# Fitting a minibinder to a DUF6950 family protein

A leucine near the end of a target helix marks this site on a DUF6950 family protein from Enterobacterales. The starting design, a 67-residue minibinder, lays its second helix across that leucine, touching both its side chain and its backbone. All structures and binding outcomes here are computed, not measured.

Target: MEIQVMNKRTRIQHLLAHAEEVLSKPYELGTNDCNIIVVRAIDILCDTEYTPIAYGQYSTVKDGLQIFKDNGYEDLEDLVSKHGVITEFPVIGDIMIDNLNASIVLNDVILAVNHTTKQFEVKRLSEYRDKVFYTIKG

Starting binder: SIFTEADFKRHVATLLSLHRQLNKVPKGSAAGRKIISKFELKKAIWENEYGPAAVERVMAEYNRLTN

Predicted structure:
Amino acid sequence: MEIQVMNKRTRIQHLLAHAEEVLSKPYELGTNDCNIIVVRAIDILCDTEYTPIAYGQYSTVKDGLQIFKDNGYEDLEDLVSKHGVITEFPVIGDIMIDNLNASIVLNDVILAVNHTTKQFEVKRLSEYRDKVFYTIKG
Amino acid sequence: SIFTEADFKRHVATLLSLHRQLNKVPKGSAAGRKIISKFELKKAIWENEYGPAAVERVMAEYNRLTN
């Protein structure tokens, strides 16, 4: 229990640092997009190594989807579902899926793309109650 | 973590700096939304590190100084 508590707290600290880095950069397919921010979040939470497979390896939505298919997943949500379980009560560290878009749950807000501005921003979790949320199991 | 008086003053100053930056950009602009996002993310970081009471204290002083 003591070791698990330390690892979880440390992983959440790393996740929040990741969120801060995402906000500091422009949105860019293949390096700072929904796929990359979520696979890096899973790598942080689960000690997986998805980011090196995807980072910098595509520049179109179609090619990004193909990375998942080439690695045995139908799409980003399929990968997320292998590492998490659906929750009705999202908390910090959970992943929101909204069709092809994905977001990281912080507290009462989420880190998400604004598709009008093409930038990441923080939005109210309460506005997304009808979306699918996964609790990631490390 | 221990939430010191130095932490408190520094975090209030961080929020005041973001407030001033926000006042320099058009309302509703992409730049403004990014600043608001940074504000909310700082609160999430501090809540995780120090707990909700520390954030409440920082917000109370920030609100006092900006209202």

Each variant is built on the baseline, the best design up to that point.

## 1. F3L + F39I + W46Y

Binder F3 lies in a loop, F39 and W46 in helix 2, and none holds a lasting contact with the target. Engineered into the baseline, these edits tighten predicted binding and are carried forward. The new side chains also stay off the target, so contacts do not explain the gain.

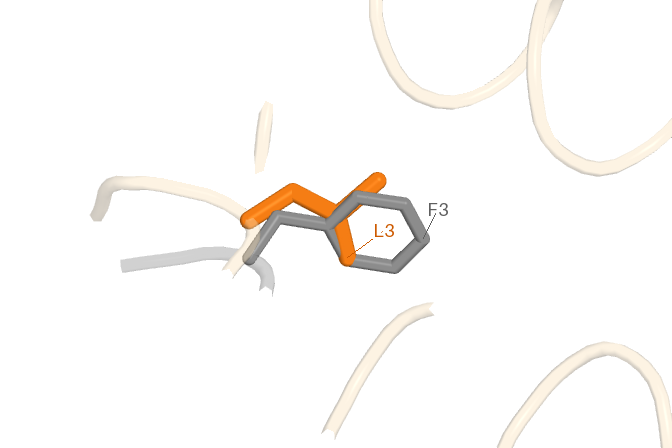
F3L, with the old side chain gray and the new one orange; target residues, blue in other close-ups, are too distant to draw. Throughout, dashed lines are the polar contacts of just the one model drawn; only those that persist from model to model count as bonds in the text.

## 2. E40F + E47Q + N48L

In helix 2, E40 rests on target V122 and forms a salt bridge with R124, close to the like-charged D108. Binder E47 hydrogen-bonds to target N107, and N48 lies against target L16. The predicted change in binding is a large decrease.

L48 reaches target R9, I12 and Q13 as well as L16, but F40 keeps only V122 and Q47 grazes N107. Lost polar contacts may outweigh the added packing, though no single edit can be blamed.

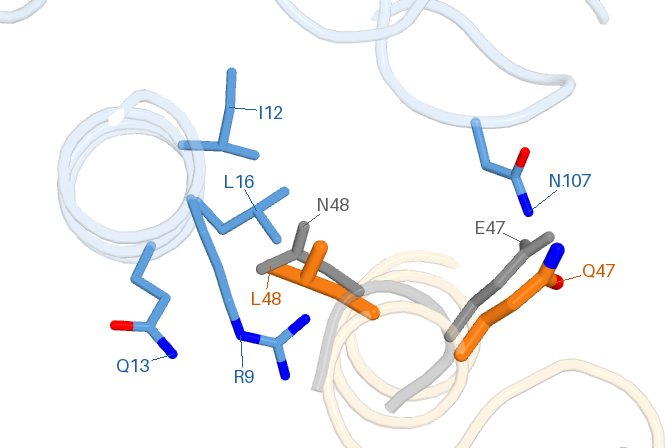
N48L and E47Q beside target R9, I12, Q13, L16 and N107.

## 3. N23S

Binder N23, in helix 1, has no regular partner on the target. When N23S is introduced, the modelled complex is about as tight as before. Serine finds no partner either, as suits a position outside the interface.

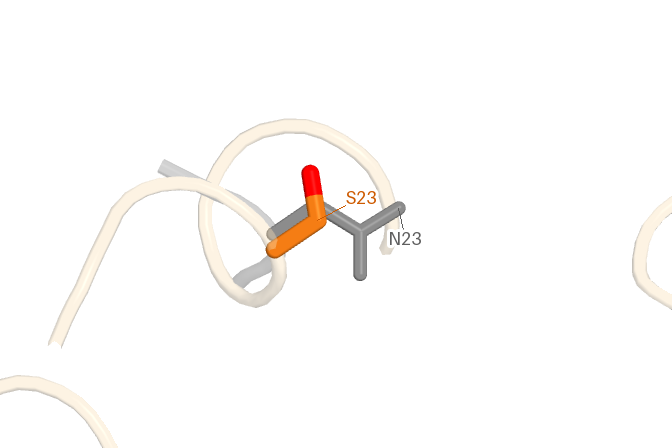
N23S, with no target residue near enough to draw.

## 4. K34D

K34, in helix 2, hydrogen-bonds to the backbone of the site's landmark leucine, target L23. Compared with the baseline, K34D produces looser predicted binding. Aspartate only brushes L23. Its side chain cannot donate that bond, and its negative charge probably sits poorly near backbone carbonyls.

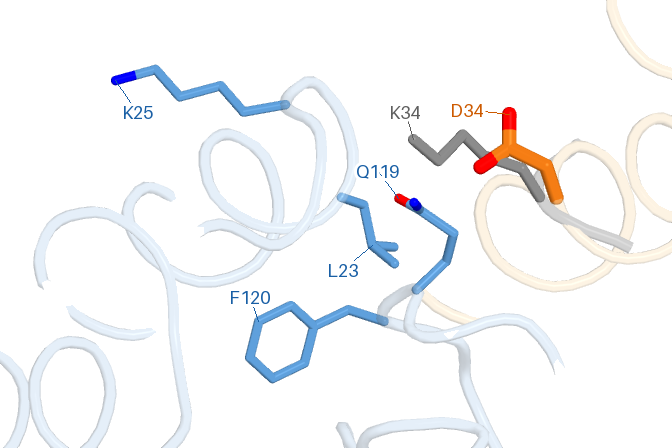
K34D beside target L23, K25, Q119 and F120.

## 5. E49D

E49, at the far end of helix 2, hydrogen-bonds to target Q13. The variant's computed affinity is on par with the baseline, which keeps E49. The shorter aspartate loses Q13 while its backbone bonds to target R9, perhaps an even trade.

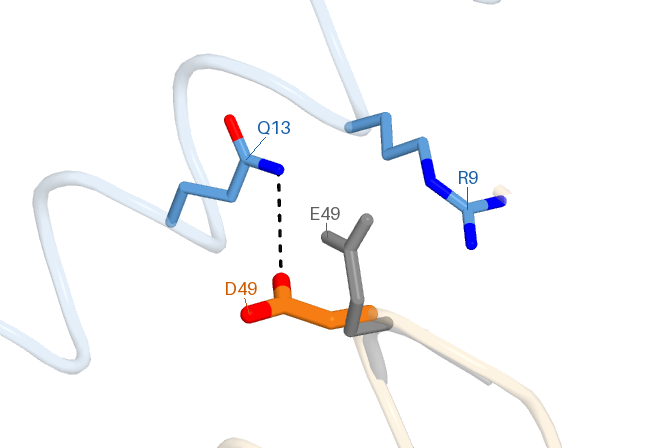
E49D beside target R9 and Q13.

## 6. E49P

The same glutamate, with its bond to target Q13, now becomes proline. This edit is predicted to leave binding much as it is, and is not kept. P49 makes no lasting contact, while binder K34 picks up target K25, K38 meets L23, and E40 leaves V122. The Q13 bond appears dispensable.

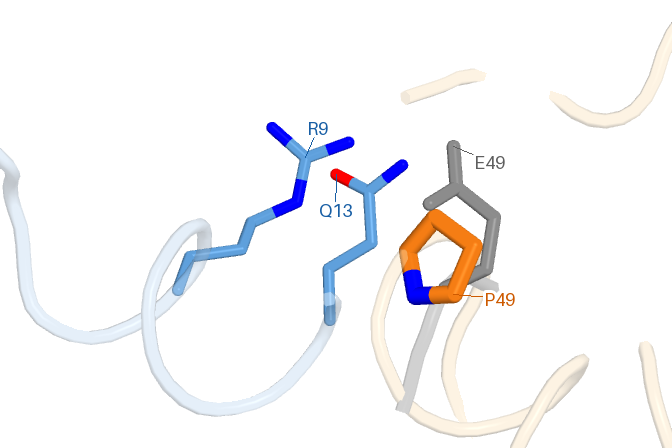
E49P beside target R9 and Q13.

## 7. R33I + E40I + E47L

In helix 2, R33 and E40 form salt bridges with target E121 and R124, respectively, and E47 bonds to target N107. Built into the baseline, these edits loosen predicted binding.

I33 still lies against E121 and I40 covers target V109 and V122, but both bridges are gone and L47 hardly reaches N107. Taken together, nonpolar contacts seem a poor substitute for these polar pairings.

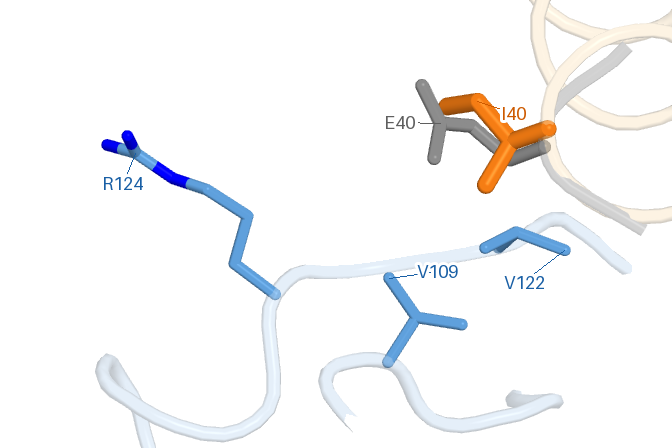
E40I beside target V109, V122 and R124.

## 8. Y46W

Binder Y46, which does not engage the target, reverts to tryptophan. The predicted change in binding is essentially none, and Y46 stays. Tryptophan makes no steady contact either, suggesting that the first variant's gain comes from F3L, F39I or both.

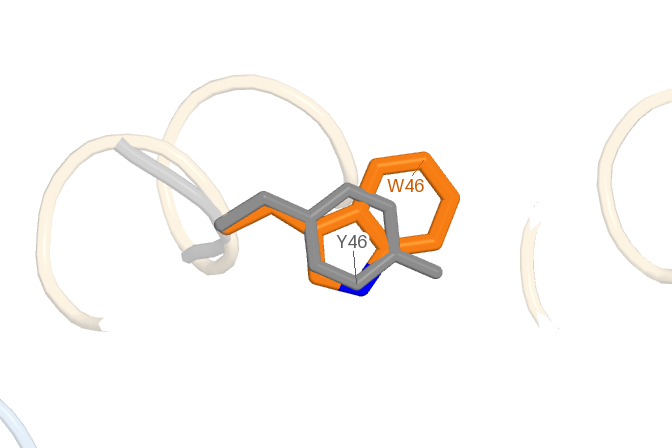
Y46W, with no target residue within drawing range.

## 9. I45L

I45, in helix 2, sits against L16 and E20 of the target helix. When I45L is introduced, the modelled complex is much weaker. Leucine touches the same residues, so its contacts alone do not explain the drop. Moving the branch one carbon outward may spoil a close fit.

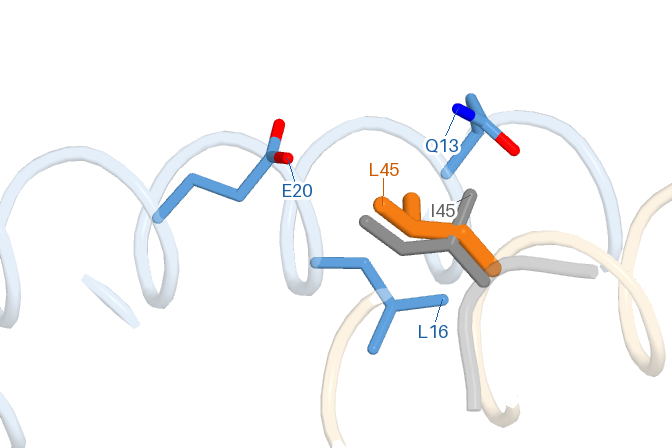
I45L beside target Q13, L16 and E20.

## 10. A44V

A44, in helix 2, only just reaches target L16, L106 and N107. Compared with the baseline, A44V produces tighter predicted binding and is carried forward.

Valine settles against L16 and N107, its extra methyl groups probably filling space that alanine leaves empty. Further along the helix, binder K34 gains a bond to the backbone of target K25, and K38 comes to rest on target L23.

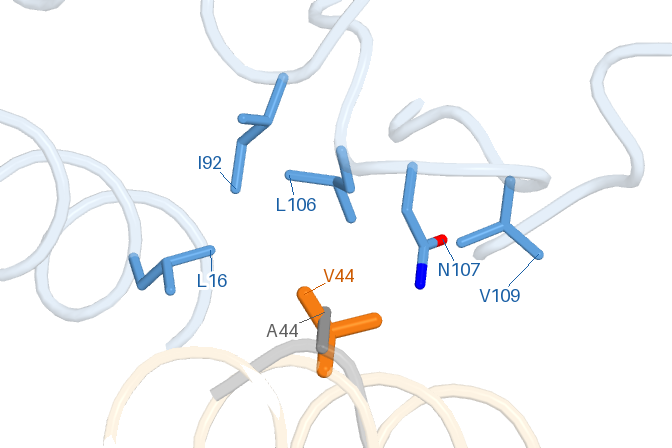
A44V among target L16, I92, L106, N107 and V109.

## 11. K34L

Binder K34 now bonds to the backbones of target L23 and K25 and also leans on L23. The variant's computed affinity roughly matches the baseline, so lysine stays. Leucine retains only the packing. Since the hydrogen bonds can go, the K34D penalty more likely reflects aspartate's charge or poor packing.

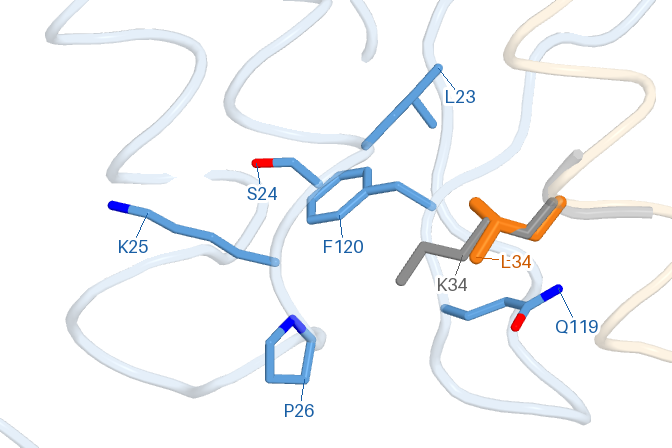
K34L beside target L23, S24, K25, P26, Q119 and F120.

## 12. E49D

In the current baseline, binder E49 makes a salt bridge and a backbone hydrogen bond to target R9, alongside its bond to Q13. E49D leaves predicted binding about as it is, and is not adopted. Aspartate merely skims Q13, so these bonds probably contribute little, perhaps because water competes for them at the rim.

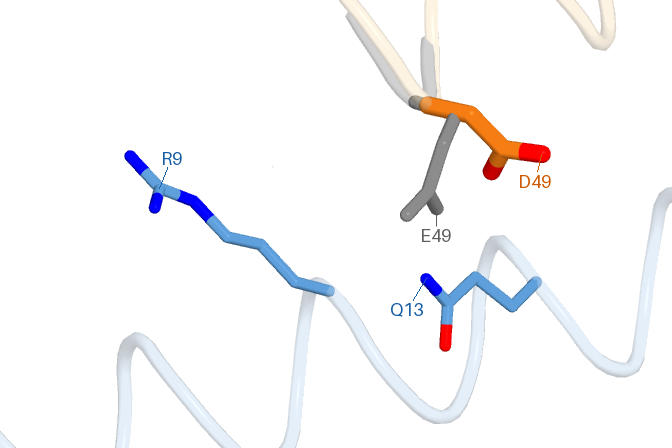
E49D with target R9 and Q13.

## 13. K38L + E40K + V44Y

Along helix 2, K38 rests on target L23, E40 on V122, and V44 on L16 and N107. Engineered into the baseline, these edits greatly loosen predicted binding.

L38 and K40 keep their partners, but Y44 leaves L16, lying against target N107 and V109 and bonding to D108. Tyrosine may be too large for valine's niche, and K40 may be repelled by target R124; the variant cannot separate these effects.

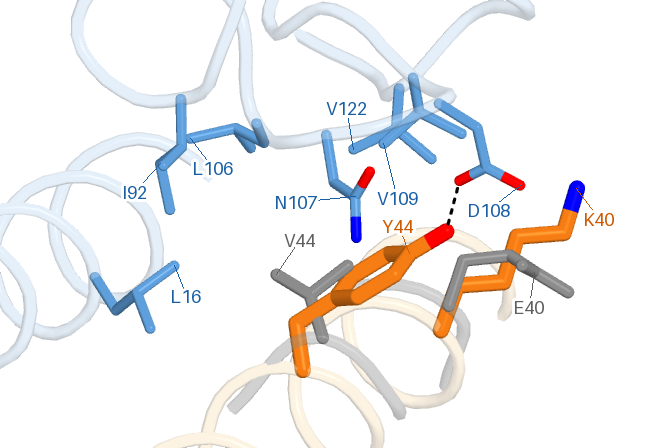
V44Y and E40K among target L16, I92, L106, N107, D108, V109 and V122.

## 14. I45N

Binder I45, seated on target L16 and E20, is exchanged for a polar residue. The predicted change in binding is a decrease. Asparagine keeps L16 and hydrogen-bonds to E20, while binder K38 loses target L23 and E49 loses its backbone bond to R9. With leucine also unfavorable, this position seems to depend on isoleucine's shape more than on hydrophobicity alone.

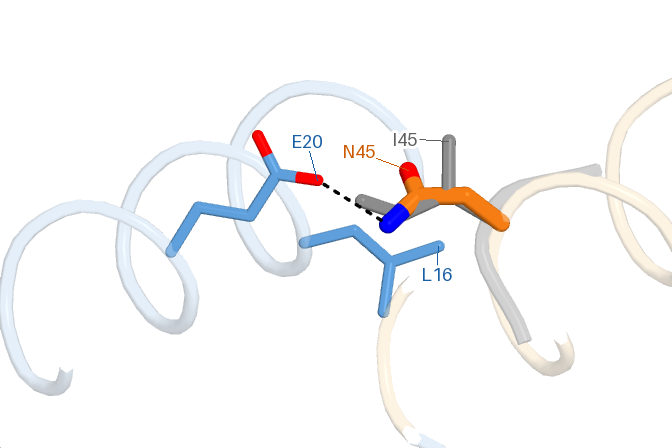
I45N beside target L16 and E20.

## 15. K34E + S37E + V44Q

S37, in helix 2, nestles among target L23, E121 and V122 and bonds to the V122 backbone. Binder K34 holds the target backbone at L23 and K25, and V44 meets L16 and N107. When these edits are introduced, the complex is predicted to be far weaker.

The binder cannot be placed reliably, so there are no new contacts to read. Glutamate could crowd serine's place and repel E121, but any of the edits may contribute.

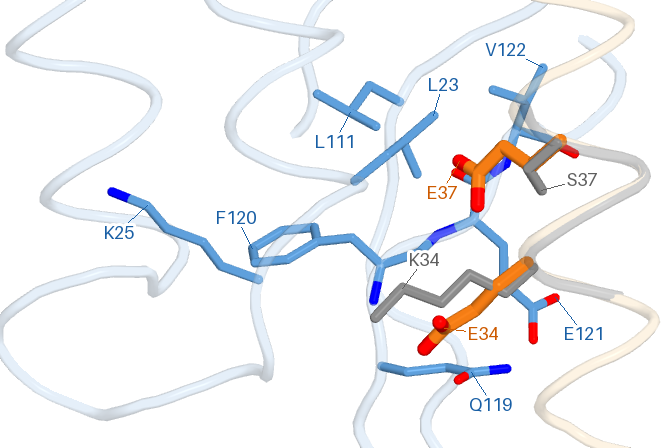
K34E and S37E, overlaid on the baseline pose, near target L23, K25, E121 and V122.

## 16. A30S

A30, early in helix 2, touches target T117 and bonds through its backbone to Q119. Compared with the baseline, A30S produces equivalent predicted binding and is not kept. Serine has only glancing contact with both, suggesting that this edge bears little load.

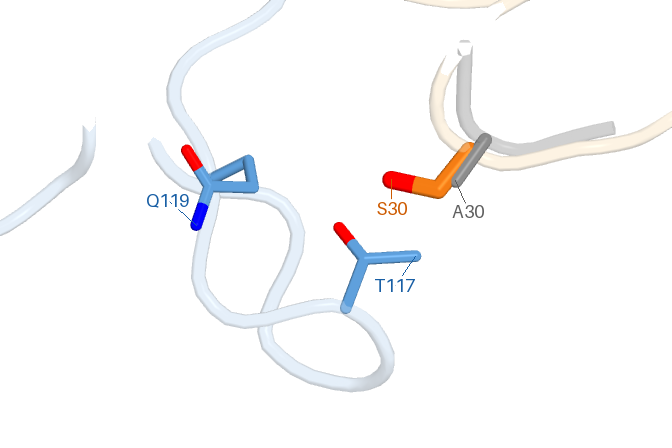
A30S beside target T117 and Q119.

## 17. A30P + R33S + L41I

Binder A30 meets target T117 and Q119, R33 pairs with E121, and L41, midway along helix 2, covers target A19, E20 and L23. The variant's computed affinity declines relative to the baseline.

P30 keeps T117 but loses Q119, S33 scarcely reaches E121, and I41 retains its partners while adding target L106. The missing salt bridge is a plausible cause, although R33S is not tested alone.

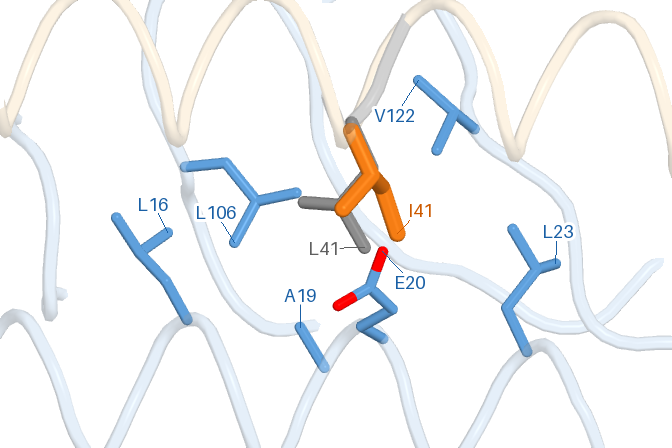
L41I among target L16, A19, E20, L23, L106 and V122.

## The final design

The best design is variant 10, carrying F3L + F39I + A44V + W46Y. It is predicted to bind far better than the start, and its interface is modelled with confidence.

Final binder: SILTEADFKRHVATLLSLHRQLNKVPKGSAAGRKIISKIELKKVIYENEYGPAAVERVMAEYNRLTN

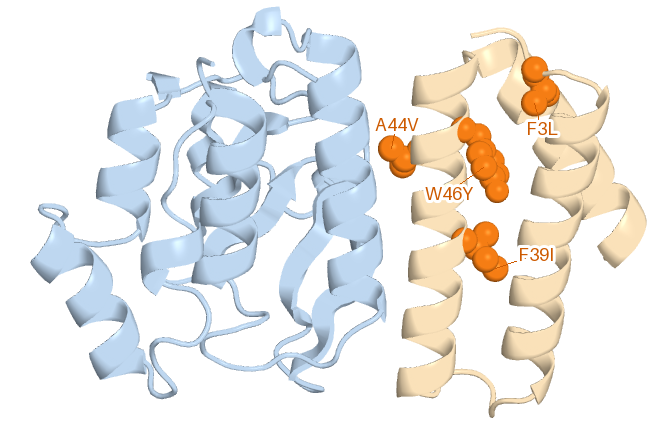
The final complex, with the target pale blue, the binder pale orange and side chains changed from the start as orange spheres.

## What this target wants

The predictions favor a binder helix whose nonpolar face, L41, V44 and I45, covers target L16, A19 and L23. Single edits give the clearest guidance: valine beats alanine at 44, and isoleucine beats both leucine and asparagine at 45. At 34, lysine or leucine serves, while aspartate is disfavored.

Combined edits suggest, less firmly, keeping binder R33 opposite target E121, a small hydrogen-bonding serine at 37, and glutamates at 40 and 47. They also caution against a bulky or polar side chain at 44. Binder L3 and I39 are worth retaining together, though their apparent benefit is unexplained, while positions 23, 30, 46 and 49 tolerate the edits tried. Overall, the predictions favor a closely fitted nonpolar center and disfavor swapping its polar border wholesale for hydrophobic residues.